The target is the phage gp6-like head-tail connector protein from Eubacteriales.

Target sequence: MRTIKELEDLLDWTNNEEYQDLMRRKRIYLSAPDIDTYTELQALALAIYSDAKFAFSCNDITLEELHSVQEHILSGLWRYHE

Starting nanobody, numbered sequentially like the target: QVKLQESGGGLVQPGESLTLSCAVSVRVDDLLLVGWYRQAPGKQREMVASIAPLGFTVYLDSVKGRFTVSRDNTKNTVKLQMNSLKPEDTAIYYCNALKRVRGDVSFYWGQGTQVTVSS

Structure prediction before any mutation:
């Protein structure tokens, strides 16, 4: 199973502006949550996650790797915690 | 600018069906994600269903198997088929879209359409 860093490189997320925006804004959101930011970040995370889902459908990553990426992207965004 | 307009809401009885439509002012293929959110009185807005490029979908657990989101690229619309409606589905339903604009992601919301499920 490849690491998150290896999967980021495989998915070309190091150069993906949406991914970089997500990770930056997620860090800020987790320190000062609000419902409007949460809604935007969840939607953005789902859009980015769809790239990994596509890679899985092409057999480029395993199901276990897809779940690892899902947790990396969507941890803290499945529901608004207040 | 992306404009979103919902339609298809109404008053129905438990067990009935409704189809919501979201008209989008740009090609749906140009969007990163389109989704349906809902907000009931006194509750926070929650994602109901989202559809991404290549047809990947995500659903709120309580609507899985009852609701189906789909895209119609020829009509620039996104639809939410709601079957087996329950009183707890009563809410204002909003269409939401994400679009990349000059390297940034912009978010767009419709005005909402009311769905009321009561006996």
């Amino acid at each position: 199973m490849r690491t998150i860093k290896e999967l980021e490189d495989l998915l070309d997320w190091t150069n993906n502006e949406e991914y970089q925006d997500l990770m930056r804004r997620k860090r800020i959101y987790l320190s000062a949550p609000d419902i409007d930011t949460y809604t935007e970040l969840q939607a953005l995370a789902l859009a980015i996650y769809s790239d990994a889902k596509f890679a899985f459908s092409c057999n480029d990553i395993t199901l276990e790797e897809l779940h690892s990426v899902q947790e990396h992207i969507l941890s803290g965004l499945w529901r608004y915690h207040e | 600018q992306v404009k979103l307009q919902e339609s298809g809401g109404g008053l129905v009885q438990p067990g009935e069906s409704l189809t919501l439509s979201c008209a989008v002012s740009v090609r749906v293929d140009d969007l990163l994600l389109v989704g349906w959110y809902r907000q009931a009185p006194g509750k926070q807005r929650e994602m109901v269903a989202s559809i991404a490029p290549l047809g990947f979908t995500v659903y709120l657990d309580s609507v899985k198997g009852r609701f189906t989101v789909s895209r119609d690229n020829t009509k620039n619309t996104v639809k939410l088929q709601m079957n087996s409606l329950k009183p707890e589905d009563t809410a204002i339903y909003y269409c939401n879209a994400l679009k990349r604009v000059r390297g940034d992601v912009s978010f767009y919301w419709g005005q909402g359409t009311q769905v009321t499920v009561s006996s």

Every structure and effect on binding described here came from computation, not experiment.

## Candidate 1: Phe107→His

Carrying Phe107→His, the binder was predicted to bind less readily than the starting design. Phe107, in CDR3, had rested against the target's Glu40. With the more polar histidine ring there, the complex could not be modelled with confidence, and the change was dropped.

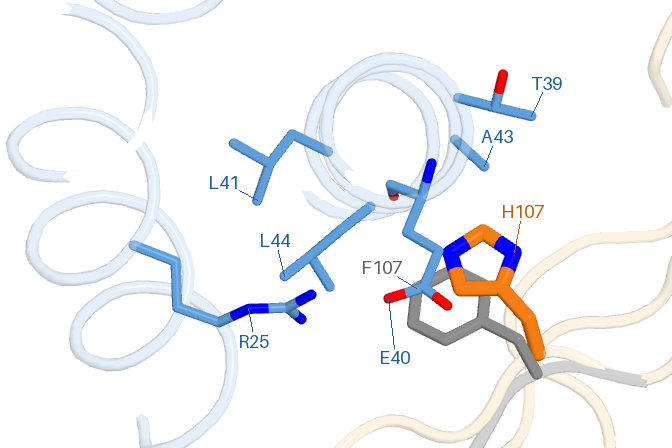
Phe107→His laid onto the earlier pose near the target's Glu40 and Ala43, with the old side chain gray, the new one orange and target residues blue. Only one of the repeated predictions is pictured each time, with dashes for its possible hydrogen bonds; the text counts only contacts that most of the models share.

## Candidate 2: Leu32→Arg

With Leu32→Arg in place, the target was predicted to be engaged better. Leucine at this CDR1 position had only grazed the target's Glu18 and Ala47. Arginine packed against both, formed salt bridges with the target's Glu18 and Asp51, and hydrogen-bonded to the Ala47 backbone. A long, positively charged side chain seemed well suited to this acidic patch. Although the binder's Leu98 lost contact with the target's Ala43, this became the running best.

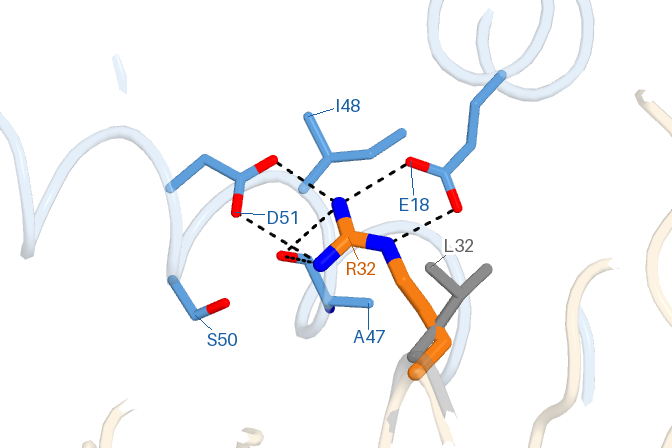
Leu32→Arg beside the target's Glu18, Ala47 and Asp51.

## Candidate 3: Arg32→Val and Leu33→Ile

When Arg32→Val and Leu33→Ile went into the binder, predicted affinity fell sharply. No reliable pose emerged. Valine could not supply arginine's salt bridges, and isoleucine altered the shape of a side chain that had nestled against the target's Ala43 and Ala47. Either could have hurt, and neither was kept.

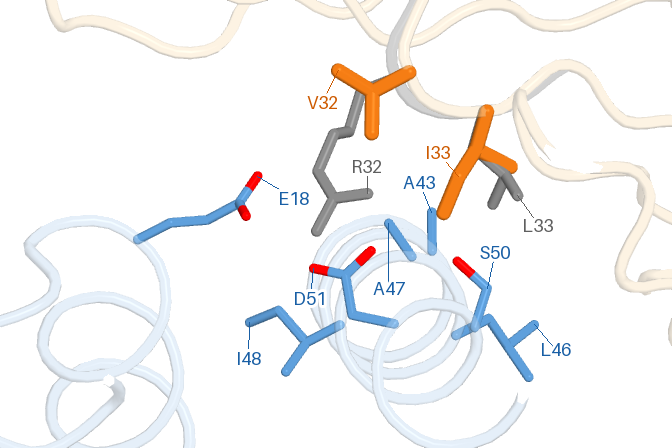
Arg32→Val and Leu33→Ile laid onto the earlier pose near the target's Glu18, Ala43, Ala47 and Asp51.

## Candidate 4: Ala52→Arg

Given Ala52→Arg, the binder was expected to bind far less readily than the running best. Ala52, in CDR2, had just brushed the target's Ser50. The arginine version had no dependable placement, perhaps because the site had too little room. Alanine stayed.

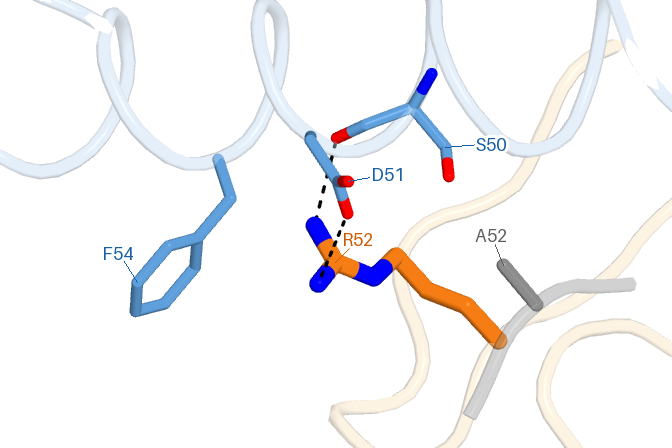
Ala52→Arg near the target's Ser50, Asp51 and Phe54.

## Candidate 5: Val105→Ile and Phe107→Ser

With Val105→Ile and Phe107→Ser in CDR3, modelled binding was about as good as in the running best. Position 105 stayed at the fringe of the interface. Serine gave up phenylalanine's packing against the target's Glu40 and Ala43, while the binder's Leu98 regained Ala43. The aromatic ring therefore looked dispensable, which left the earlier histidine result unexplained. The pair was not adopted.

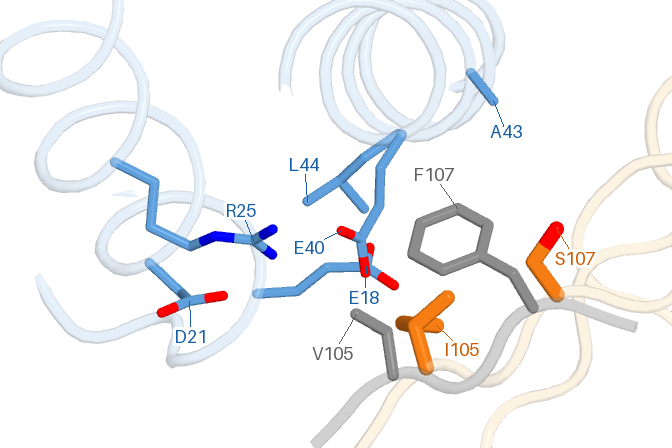
Val105→Ile and Phe107→Ser near the target's Glu18, Glu40, Ala43 and Leu44.

## Candidate 6: Arg32→Asn and Val58→Leu

When Arg32→Asn and Val58→Leu were introduced, computed affinity dropped steeply. The binder's position on the target became uncertain. Asparagine, short and neutral, could not replace arginine's charge pairing, while leucine lengthened a CDR2 side chain that had touched the target's Leu46 and Trp78. Their effects could not be separated, and both were discarded.

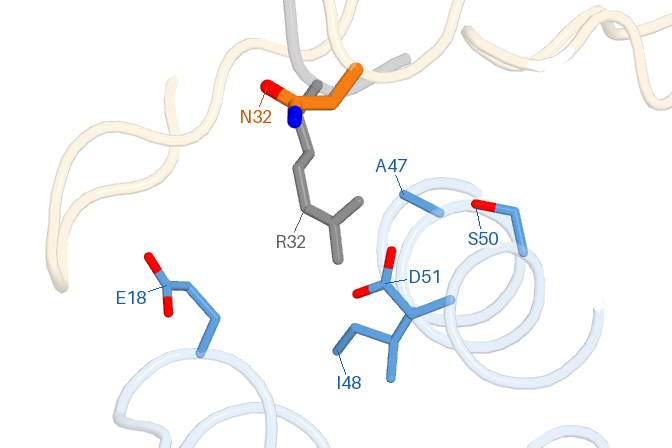
Arg32→Asn near the target's Glu18, Ala47 and Asp51.

## Candidate 7: Leu54→Arg and Phe107→Ser

Bearing Leu54→Arg and Phe107→Ser, the binder was predicted to bind more readily. Arg54, in CDR2, lay against the target's Phe54 as leucine had, and Ser107 made no lasting contact. The new interactions came elsewhere: the binder's framework Arg45 gained a salt bridge with the target's Asp36 and a hydrogen bond to its Thr39, and Leu98 again met the target's Ala43. The pair may have let the binder settle differently. Neither change could be credited alone, and both entered the running best.

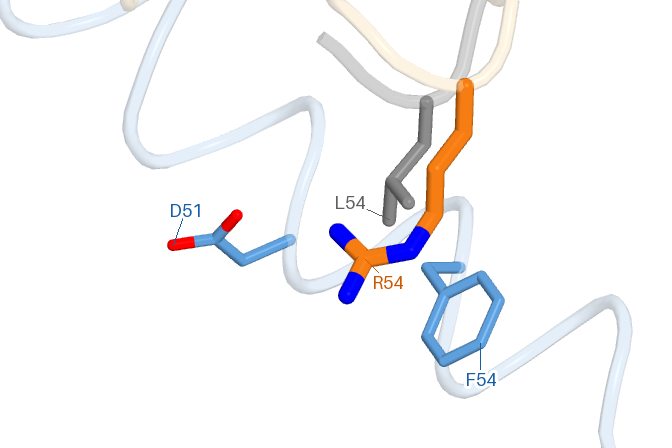
Leu54→Arg beside the target's Asp51 and Phe54.

## Candidate 8: Arg32→Thr

With Arg32→Thr alone, predicted engagement was far worse than for the running best. No trustworthy pose was found. Threonine has neither the reach nor the charge to bridge the target's Glu18 and Asp51, the likely reason for the loss. Arginine was retained.

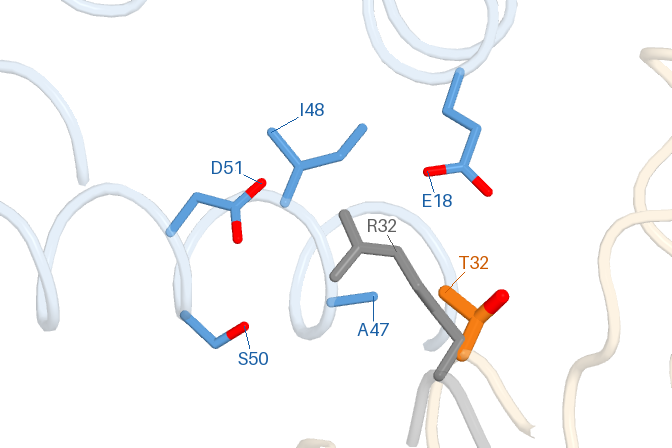
Arg32→Thr near the target's Glu18, Ala47 and Asp51.

## Candidate 9: Phe56→Trp and Leu98→Asp

When Phe56→Trp and Leu98→Asp were put in, expected affinity fell a long way. The complex no longer had a convincing arrangement. Tryptophan enlarged a CDR2 ring that had packed against the target's Lys53 and Phe54, and aspartate put a charge where CDR3 had made a nonpolar contact with the target's Ala43. Either was a plausible cause, and both were left behind.

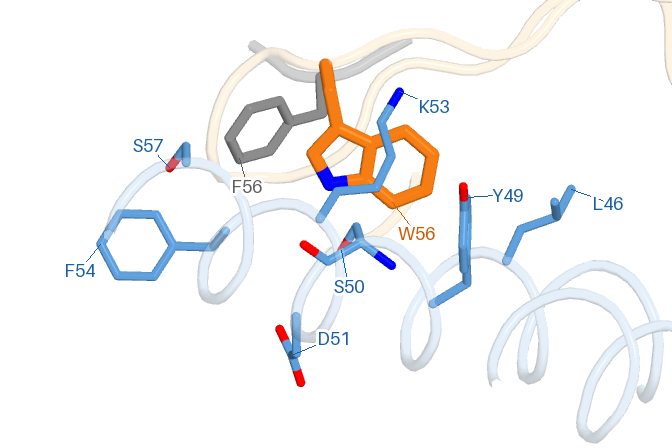
Phe56→Trp laid onto the earlier pose near the target's Tyr49, Lys53 and Phe54.

## Candidate 10: Ala52→Leu

Carrying Ala52→Leu, the binder was predicted to bind less readily. Leucine added packing against the target's Leu46 and Ser50, the binder's Pro53 made new contacts, and its Arg54 paired with the target's Asp51. But the binder's Arg32 lost its bonds to Asp51 and the Ala47 backbone, and its Arg45 lost the hydrogen bond to Thr39. Bulk at position 52 apparently shifted the binder at the expense of more valuable polar contacts, so alanine remained.

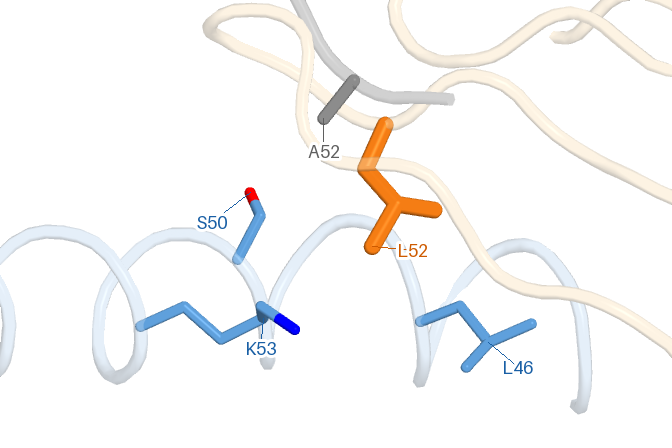
Ala52→Leu beside the target's Leu46, Ser50 and Lys53.

## Candidate 11: Leu98→Ile

With Leu98→Ile, the target was engaged worse in the prediction. Isoleucine still touched the target's Ala43, but the binder's Arg45 lost its links to the target's Asp36 and Thr39. Moving the branch closer to the backbone may have nudged the neighbouring framework out of position. The change was set aside.

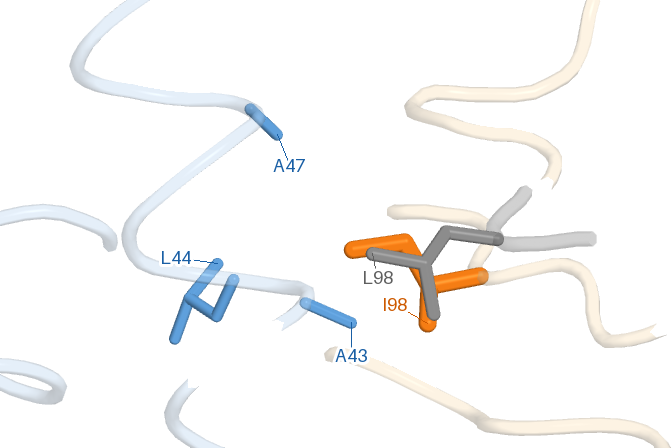
Leu98→Ile near the target's Ala43, Leu44 and Ala47.

## Candidate 12: Ser50→Lys and Leu98→Met

When Ser50→Lys and Leu98→Met were combined, modelled affinity fell heavily. The pose became unreliable. The binder's Ser50, in CDR2, had lightly touched the target's Leu46, a poor partner for a long, charged lysine. Methionine, meanwhile, lacked the branched shape that leucine had presented to the target's Ala43. The cause remained ambiguous, and neither was carried forward.

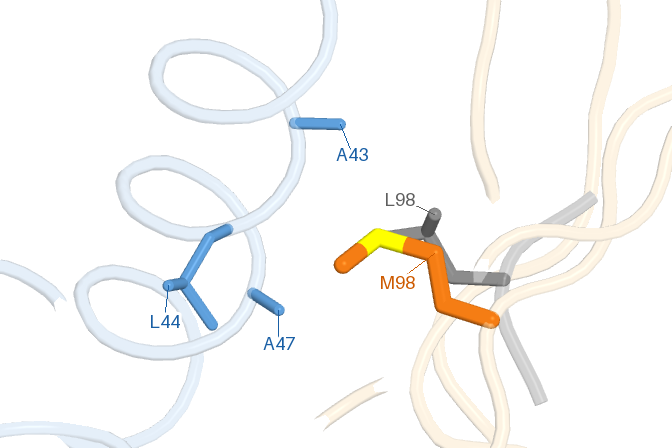
Leu98→Met near the target's Ala43, Leu44 and Ala47.

## Candidate 13: Leu98→Trp

Given Leu98→Trp, the binder was expected to bind far less readily. It could not be placed with confidence, probably because the large ring did not fit where leucine had met the target's Ala43. Together with the isoleucine result, this suggested that shape mattered here beyond simple hydrophobicity. Leucine stayed.

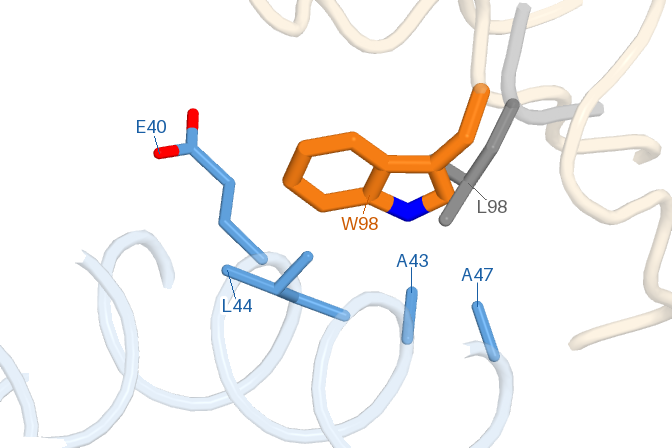
Leu98→Trp near the target's Glu40, Ala43, Leu44 and Ala47.

## Candidate 14: Val58→Tyr

With Val58→Tyr in place, predicted engagement was far better than for the running best. Valine had been packing only against the target's Leu46, whereas tyrosine also reached Trp78 in a target loop. Its broad ring seemed to suit this hydrophobic surface. The binder's Met47 also gained contact with the target's Ala43, and its Arg54 formed a salt bridge with Asp51, this time with Arg32's bonds intact. This became the running best.

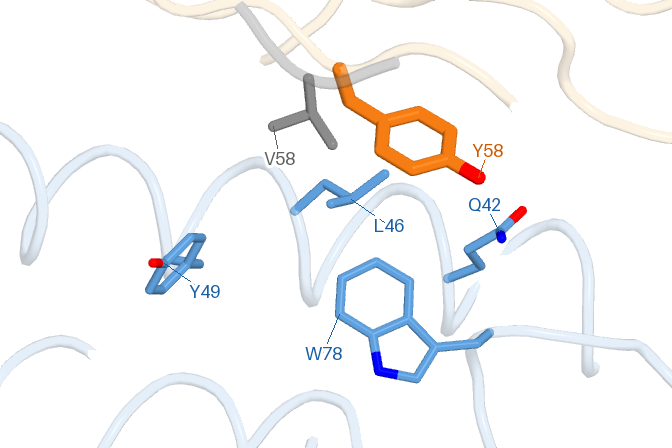
Val58→Tyr beside the target's Leu46, Tyr49 and Trp78.

## Candidate 15: Val105→Ile

When Val105→Ile was made on its own, computed affinity held about level. Both side chains only skimmed the target's Glu18 and Leu44, so the extra carbon apparently had little to offer. Valine was kept.

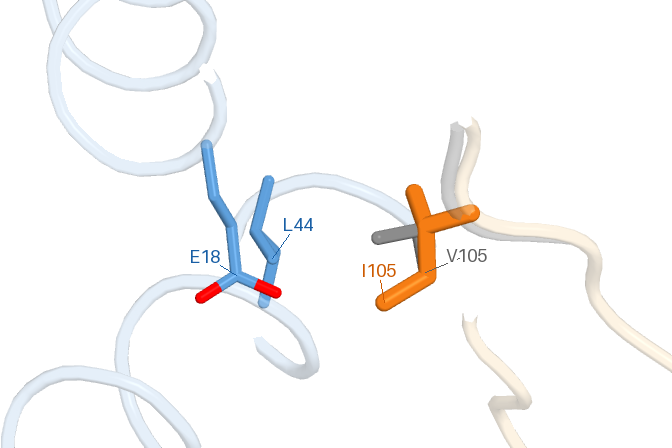
Val105→Ile near the target's Glu18 and Leu44.

## Candidate 16: Arg32→Lys

Bearing Arg32→Lys, the binder was predicted to bind far less readily. Lysine kept the salt bridge with the target's Glu18 but lost Asp51 and Ala47. The binder's Tyr58 traded the target's Trp78 for contacts with Leu46, Tyr49 and Ser50, while the binder's Met47 and Thr57 lost their holds on Ala43 and Lys53. Charge alone seemed insufficient: arginine's forked guanidinium group can serve several partners at once more easily than lysine's single amine. Arginine stayed.

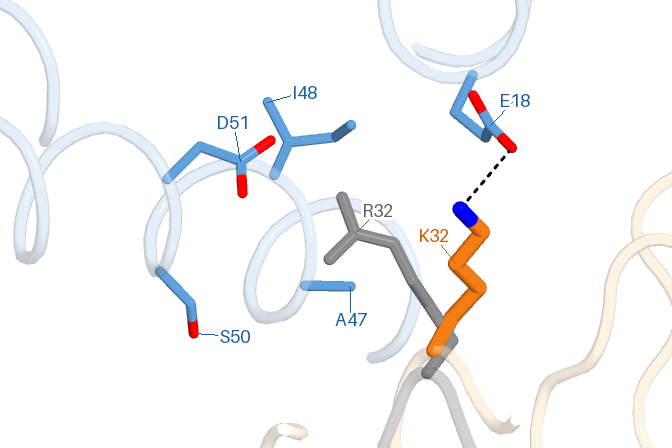
Arg32→Lys near the target's Glu18, Ala47 and Asp51.

## Candidate 17: Thr57→His

With Thr57→His in CDR2, modelled engagement was much the same as for the running best. Threonine's backbone had hydrogen-bonded to the target's Lys53, whereas histidine made no persistent contact. The binder's Leu33 moved from the target's Ala43 to Leu46, and its Phe56 exchanged Phe54 for Leu46 and Tyr49. The gains and losses apparently balanced, and the change was not kept.

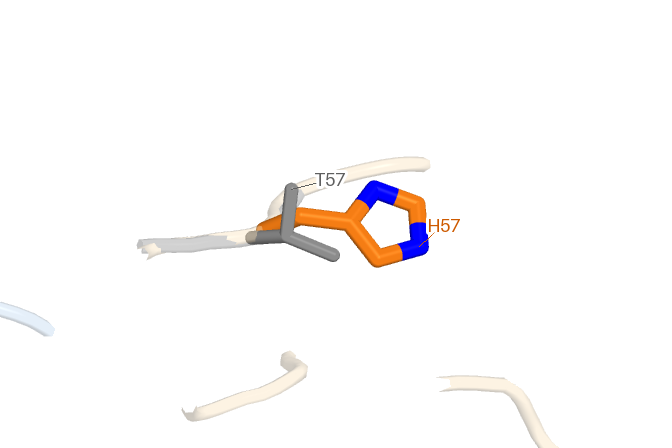
Thr57→His, with no target residue close enough to be drawn.

## The resulting design

The best design overall was candidate 14, combining Leu32→Arg, Leu54→Arg, Val58→Tyr and Phe107→Ser. Its interface was modelled with confidence, and it was predicted to bind far better than the start.

Final sequence: QVKLQESGGGLVQPGESLTLSCAVSVRVDDLRLVGWYRQAPGKQREMVASIAPRGFTYYLDSVKGRFTVSRDNTKNTVKLQMNSLKPEDTAIYYCNALKRVRGDVSSYWGQGTQVTVSS

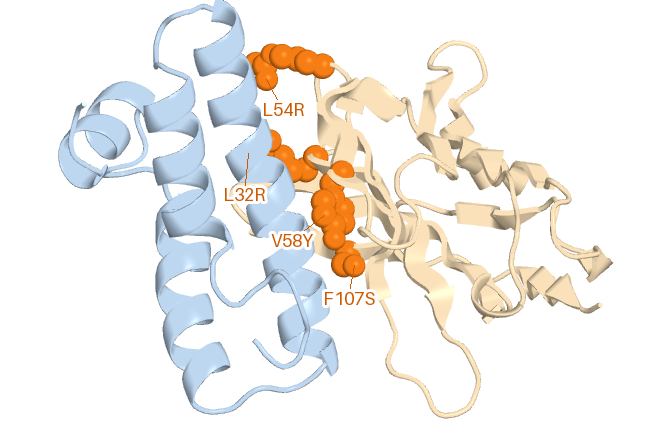
The whole final complex, with the target pale blue, the binder pale orange and side chains that differ from the start as orange spheres.

## What this target wants

The predictions favored a binder that pairs the target's acidic residues with arginines and fits closely over its nonpolar helical surface. The clearest requirement was arginine at binder position 32, joining the target's Glu18, Asp51 and Ala47 backbone. The binder's Arg100, Arg54 and Arg45 added salt bridges to Glu18, Asp51 and Asp36, respectively.

For packing, the predictions favored tyrosine at binder position 58, against the target's Leu46 and Trp78, and leucine at 98, against Ala43. The binder's Leu33 and Met47 also covered Ala43, its Phe56 met Lys53 and Phe54, and its Tyr37 and Trp109 flanked Thr39, though none of these was tested alone.

The predictions argued against replacing the binder's Arg32, even with lysine, enlarging Ala52, or reshaping Leu98. Positions 57 and 105 tolerated the changes tried, and 107 accepted serine in combination but fared worse with histidine. Extra contacts were not favored when they came at the cost of Arg32's network.